Student: The target is a response regulator receiver protein from Desulfovibrionaceae.

Target sequence: MHILTVTSRPAAFTEFLAALAEDGVETALAQTAGAALDRVKNEPPTLVLVDQGLADAEAFGLVARLMRTNAAVHTAVVSDLSPEDFHEAGEGLGILAAIPPHPSATDARALLGTLRLLGC

Starting minibinder: SEQTRKDIKMYILFLVANQEGKDMSEKELRRALKAKKRELDKMSEEELRAELKELAKNGGYEPYKRYLQ

Folding the sequences together gives this model.
């Protein structure tokens, strides 16, 4: 299982990524949308976690581009939107989960549980 | 089933993004996918399978072929 995290603030993900690695998940980082898209084309991950605040893309826009690139790659989005606002923003994009802006080890284990239920 | 309907909708949305959305801007693509999702949510599983079959004529994609039978 391979998870790519796309964020301009990797320090916010230290606990989350450590928990993923502890469960044997291969993790990678990209700091821009362009770098993320290049990685997906060359080495498609199981899931791309898309943070807010990227210099070169809006988060939901990057999800749409990822979907157009490869339908087999799951996505999750870091967001503090209400469930209603998140649903509205992500409708039609097939986003697997919303992740809080300072994700914990518990958040990492929840995401893995969801992926394993999907057969990943 | 509900999971089957979700899977078929996702593959239809991918095909729309890849075929009709190929040259769209990000904003146009998001709008098109949102409108398409709302249309698909009104469809039965039978209607969704027919839609997927029509779109798949332009290019087979292995993950969704099991729904075309």
């Amino acid at each position: 299982m391979h998870i790519l995290t796309v964020t301009s603030r990797p320090a916010a993900f230290t606990e989350f990524l450590a928990a993923l690695a502890e469960d044997g998940v291969e993790t990678a980082l990209a700091q821009t949308a362009g770098a993320a898209l290049d990685r997906v084309k060359n080495e498609p991950p199981t899931l791309v976690l898309v943070d807010q605040g990227l210099a070169d893309a809006e988060a939901f826009g990057l999800v749409a581009r990822l979907m157009r690139t490869n339908a087999a790659v799951h996505t999750a989005v870091v967001s503090d939107l209400s469930p209603e606002d998140f649903h509205e923003a992500g409708e039609g994009l097939g986003i697997l989960a919303a992740i809080p802006p300072h994700p914990s080890a518990t958040d990492a284990r929840a995401l893995l549980g969801t992926l394993r239920l999907l057969g990943c | 089933s509900e999971q089957t309907r979700k899977d078929i909708k996702m593959y239809i949305l991918f095909l729309v993004a890849n075929q009709e959305g190929k040259d769209m801007s990000e904003k146009e693509l998001r709008r098109a996918l949102k409108a398409k999702k709302r249309e698909l949510d009104k469809m039965s599983e039978e209607e969704l399978r027919a839609e997927l079959k029509e779109l798949a004529k332009n290019g087979g994609y292995e993950p969704y072929k099991r729904y075309l039978q």

All structures and binding effects here are computed, not measured.

The first mutant has glutamate in place of binder Ala17 and alanine in place of Leu29. Both originals touch target Arg68, and Leu29 also meets Ala64. Is that favourable or unfavourable for binding?

Tutor: Strongly unfavourable in the prediction, with no reliable bound structure. Crowding in a charge while removing leucine's bulk probably spoils the fit.

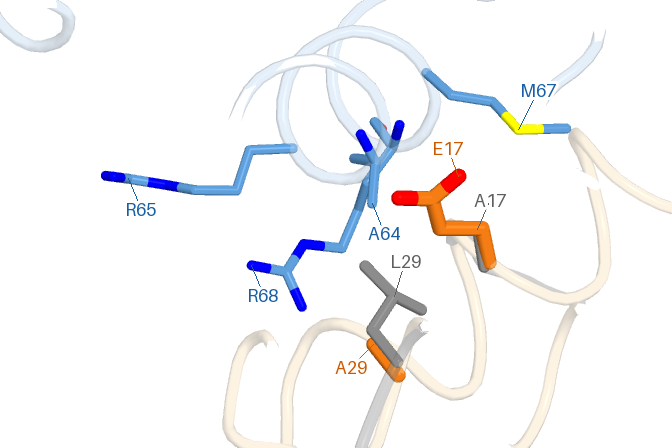
Glu17 and Ala29 overlaid on the starting pose near target Ala64 and Arg68, with old side chains gray, new ones orange and target residues blue. The close-ups each come from a single predicted structure, whose polar contacts are dashed; some don't hold up in repeat predictions, and the text doesn't count them.

Student: Binder Phe14 touches target Ala71, while binder Arg30 forms a salt bridge with target Glu58. Does tryptophan in place of Phe14, with glutamate in place of Arg30, impair binding?

Tutor: No; predicted binding is about the same, so the start remains the current lead. Trp14 and Glu30 hydrogen-bond to the target backbone at Met67 and Gly61 respectively, perhaps offsetting the lost bridge.

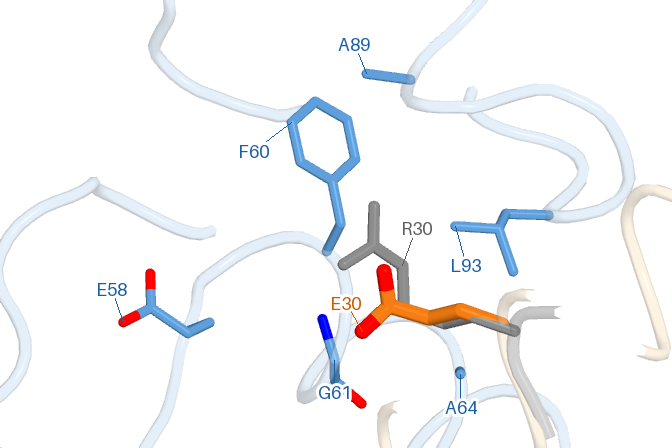
Glutamate in place of Arg30, near target Glu58, Phe60 and Gly61.

Student: Is binding diminished with lysine in place of Arg30 and valine in place of Lys34? These second-helix residues pair with target Glu58 and Glu88.

Tutor: Yes, sharply in the model, and the binder's placement becomes uncertain. Disturbing both salt bridges may be too much.

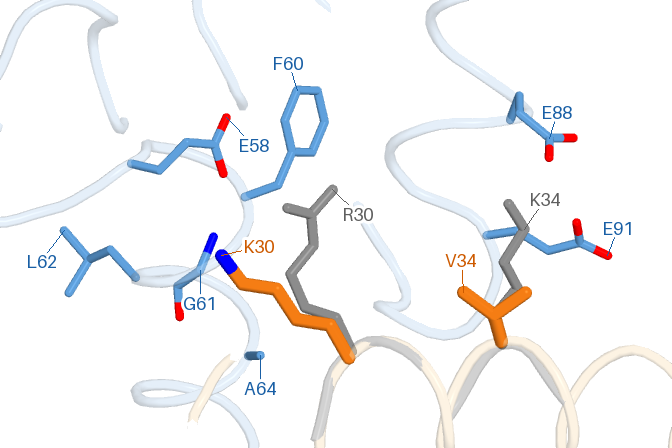
Lys30 and Val34 overlaid on the starting pose near target Glu58 and Glu88.

Student: Is binding gained or reduced with glutamine in place of Leu13, which rests on target Gly92, and glutamate in place of Arg30 again?

Tutor: Predicted to be reduced, without a dependable pose. Glu30 is tolerated alongside Trp14, so suspicion falls on polar glutamine, though it isn't tested alone.

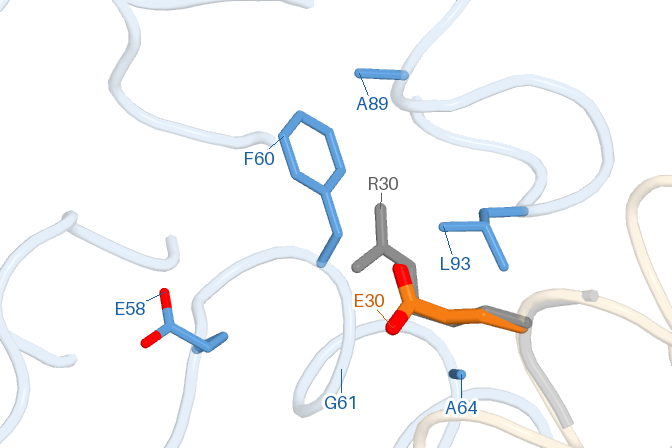
Glutamate in place of Arg30, beside target Glu58 and Phe60.

Student: Is leucine in place of Phe14, with glutamate in place of Met24, favourable or unfavourable? The ring touches target Ala71, and the loop methionine's backbone bonds to target Arg68.

Tutor: Very unfavourable, as computed. No clear complex emerges; a smaller packing surface or the new loop charge could be responsible.

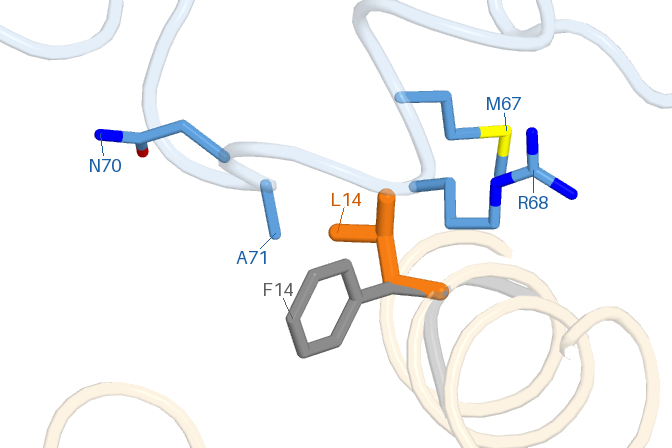
Leucine in place of Phe14, overlaid on the starting pose near target Met67 and Ala71.

Student: Binder Thr4 has no lasting target contact, and Asn18 hydrogen-bonds to target Arg68's backbone. Does valine in place of Thr4, with glycine in place of Asn18, impair binding?

Tutor: No, predicted binding improves greatly, and this becomes the current lead. Val4 makes no steady contact and Gly18 only grazes the target, but binder Arg30 and Leu33 gain packing on target Ala64 and Gly92. The binder may settle differently, though the contacts don't reveal which replacement helps.

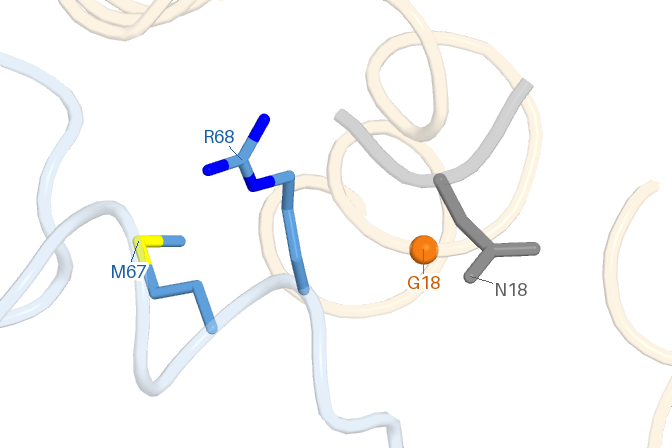
Glycine in place of Asn18, near target Met67 and Arg68.

Student: Is binding diminished with lysine in place of Phe14, now against target Met67, and isoleucine in place of Lys53, off the interface in the third helix?

Tutor: No; the model has it enhanced, and both are carried forward. Lys14 packs against target Met67 and Ala71, and hydrogen-bonds to His74 and the backbones of Ala71 and Val73. Its amine plausibly suits those carbonyls, although Ile53 may contribute.

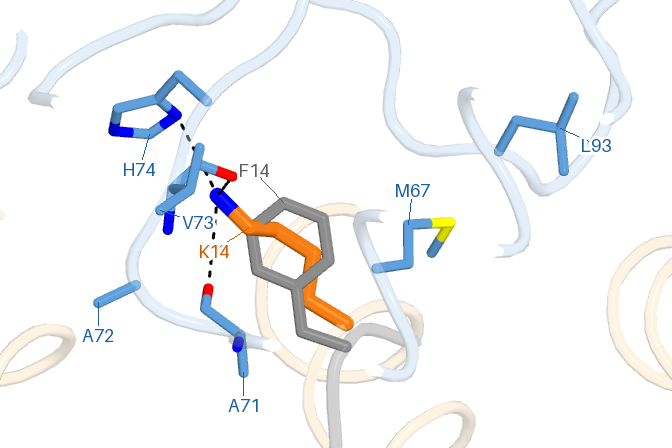
Lysine in place of Phe14, among target Ala71, Val73 and His74.

Student: Binder Asp7 brushes target Leu118, as Gly18 does target Met67 and Arg68. Is binding gained or reduced with glutamate in place of Asp7 and lysine in place of Gly18?

Tutor: Neither; the prediction hardly moves, so they aren't kept. Glu7 reaches target Leu118 and Lys18 reaches Thr69 and Ala71, apparently to little benefit.

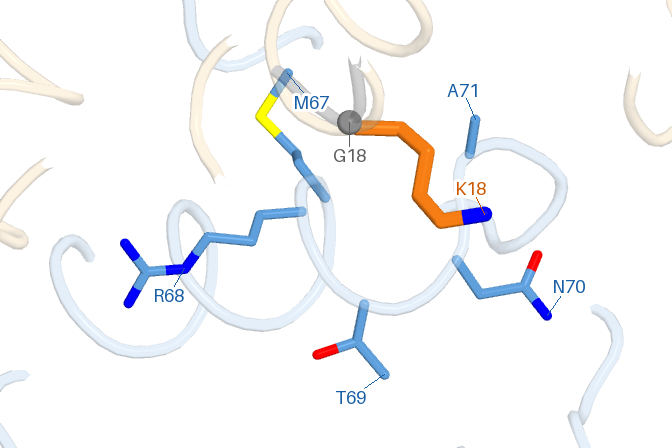
Lysine in place of Gly18, near target Thr69 and Ala71.

Student: Binder Met10 nestles against target His74, Gly94, Leu96 and Leu118, while binder Arg38 pairs with target Glu91. Is arginine in place of Met10, with lysine in place of Arg38, favourable or unfavourable?

Tutor: Neither; it looks neutral in the model, and the current lead stays. Lys38 loses the salt bridge. Arg10 still touches target Gly94 and Leu96, its long stem perhaps imitating methionine.

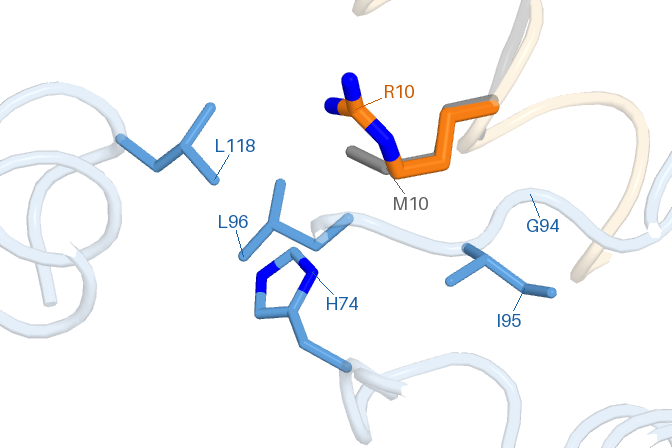
Arginine in place of Met10, near target Gly94 and Leu96.

Student: Does asparagine in place of the lightly touching Gly18 impair binding, together with phenylalanine in place of Tyr67, a binder loop residue without steady contact?

Tutor: No, it improves predicted binding, and both join the current lead. Asn18 regains its bond to target Arg68's backbone and touches Ala71. That may help, but an earlier gain accompanies its removal, so the partner replacements or surroundings probably matter.

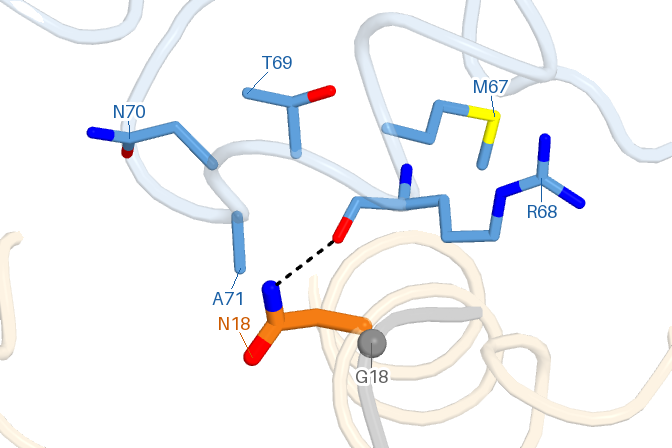
Asparagine in place of Gly18, near target Arg68 and Ala71.

Student: Is binding diminished with alanine in place of Met10, on the target's Leu96 patch, and asparagine in place of Lys34, now against target Glu91?

Tutor: Yes, heavily, by the prediction, leaving no trustworthy pose. Alanine probably cannot cover the patch, though losing Lys34 could also explain it.

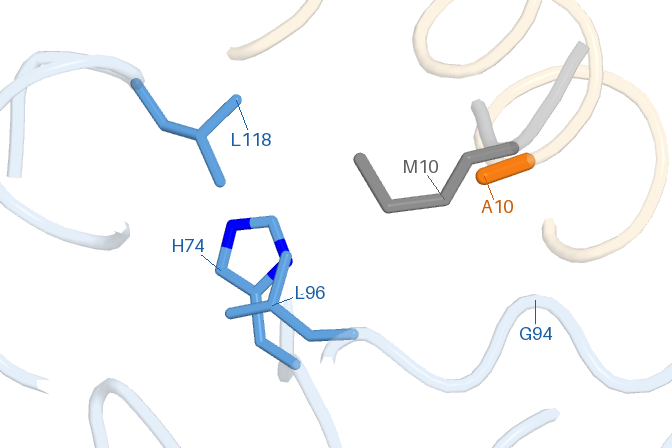
Alanine in place of Met10, near target His74, Leu96 and Leu118.

Student: Is binding gained or reduced with tryptophan in place of Leu29, against target Ala64 and Arg68, and valine in place of Pro63, in a loop without lasting contact?

Tutor: Greatly reduced, as modelled. Trp29 touches the same residues, so the contacts offer little explanation. Excess bulk or an altered loop might be the cause.

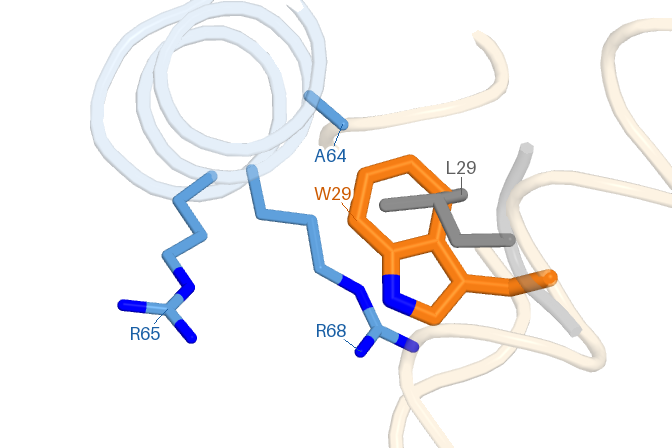
Tryptophan in place of Leu29, near target Ala64 and Arg68.

Student: Is glycine in place of Arg30, with lysine in place of Arg38, favourable or unfavourable? These arginines bridge to target Glu58 and Glu91.

Tutor: Unfavourable in the prediction. Both bridges go, along with Arg30's packing on target Phe60, Gly61 and Ala64. Since Lys38 is tolerated in another mutant, glycine, which also destabilises helices, is the likelier cause.

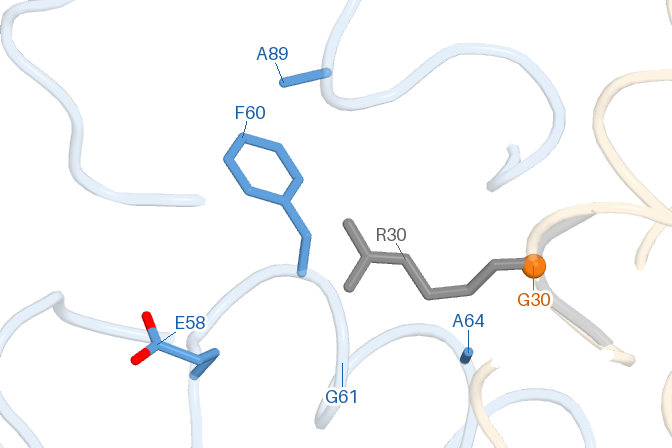
Glycine in place of Arg30, near target Glu58, Phe60 and Ala64.

Student: Binder Lys14 bonds around target Val73, and binder Glu26 lies against target Gly61 and Arg65. Does arginine in place of Lys14, with lysine in place of Glu26, impair binding?

Tutor: Yes, modelled binding is badly impaired, with no settled placement. Arginine may not fit lysine's site, and target Arg65 may repel Lys26.

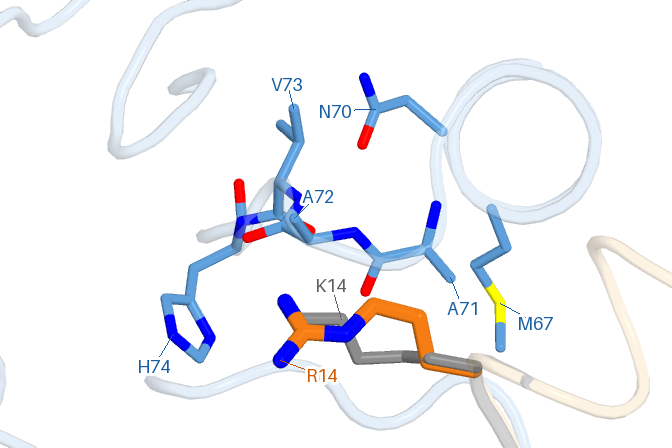
Arginine in place of Lys14, overlaid on the earlier pose near target Ala71, Val73 and His74.

Student: Is binding diminished with phenylalanine in place of Tyr11, which touches target His74, and histidine in place of Leu33, which touches target Met67 and Gly92?

Tutor: Yes, a large loss is predicted, and the pose is uncertain. Phenylalanine keeps the ring, so polar histidine at a greasy contact seems the stronger suspect.

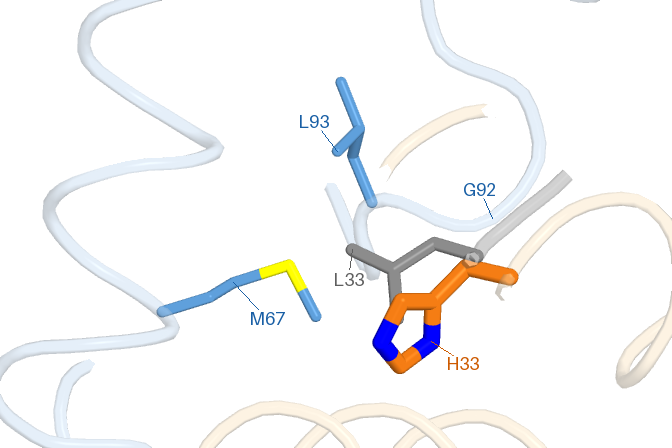
Histidine in place of Leu33, near target Met67 and Gly92.

Student: Is binding gained or reduced with lysine in place of Asn18, bonded to target Arg68, and arginine in place of binder Lys65, which lacks steady contact?

Tutor: Reduced, the model suggests. Lys18 still touches target Ala71 but loses the backbone hydrogen bond, a plausible cost. Binder Arg65 finds no lasting partner.

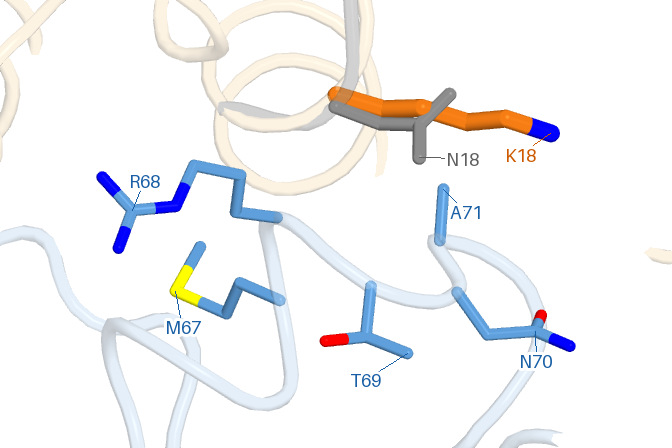
Lysine in place of Asn18, near target Arg68 and Ala71.

Student: Which design is best overall?

Tutor: The current lead, predicted to bind far better than the start, with a confidently modelled interface. It carries Val4, Lys14, Ile53 and Phe67, with Asn18 restored.

Final sequence: SEQVRKDIKMYILKLVANQEGKDMSEKELRRALKAKKRELDKMSEEELRAELIELAKNGGYEPYKRFLQ

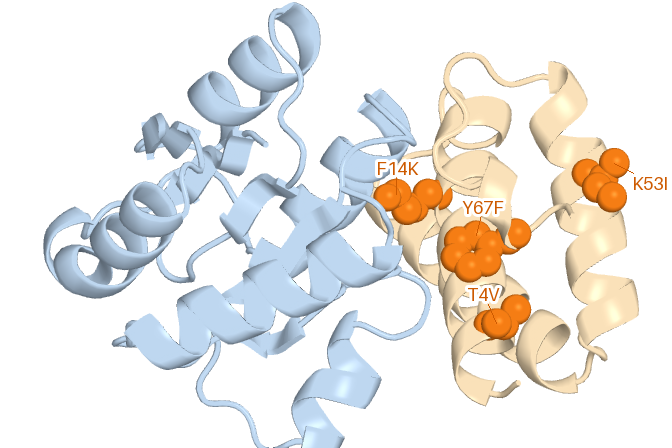
The final complex, with the target pale blue, the binder pale orange and side chains differing from the start as orange spheres.

Student: What does this target want from a binder?

Tutor: On the binder's first helix, the predictions favour a long side chain at 10 over target Gly94 and Leu96, leucine at 13, and small alanine at 17. Lysine at 14 and, in this setting, asparagine at 18 supply hydrogen bonds to the target backbone.

On the second helix, they favour leucines at 29 and 33 against target Ala64 and Met67, glutamate at 26 beside target Arg65, arginine at 30 reaching target Glu58, and lysine at 34 near target Glu91.

They disfavour stripping down the packing side chains, making the leucines polar, oversizing position 29, or facing target Arg65 with positive charge. Because the replacements come in pairs, each individual preference remains an inference.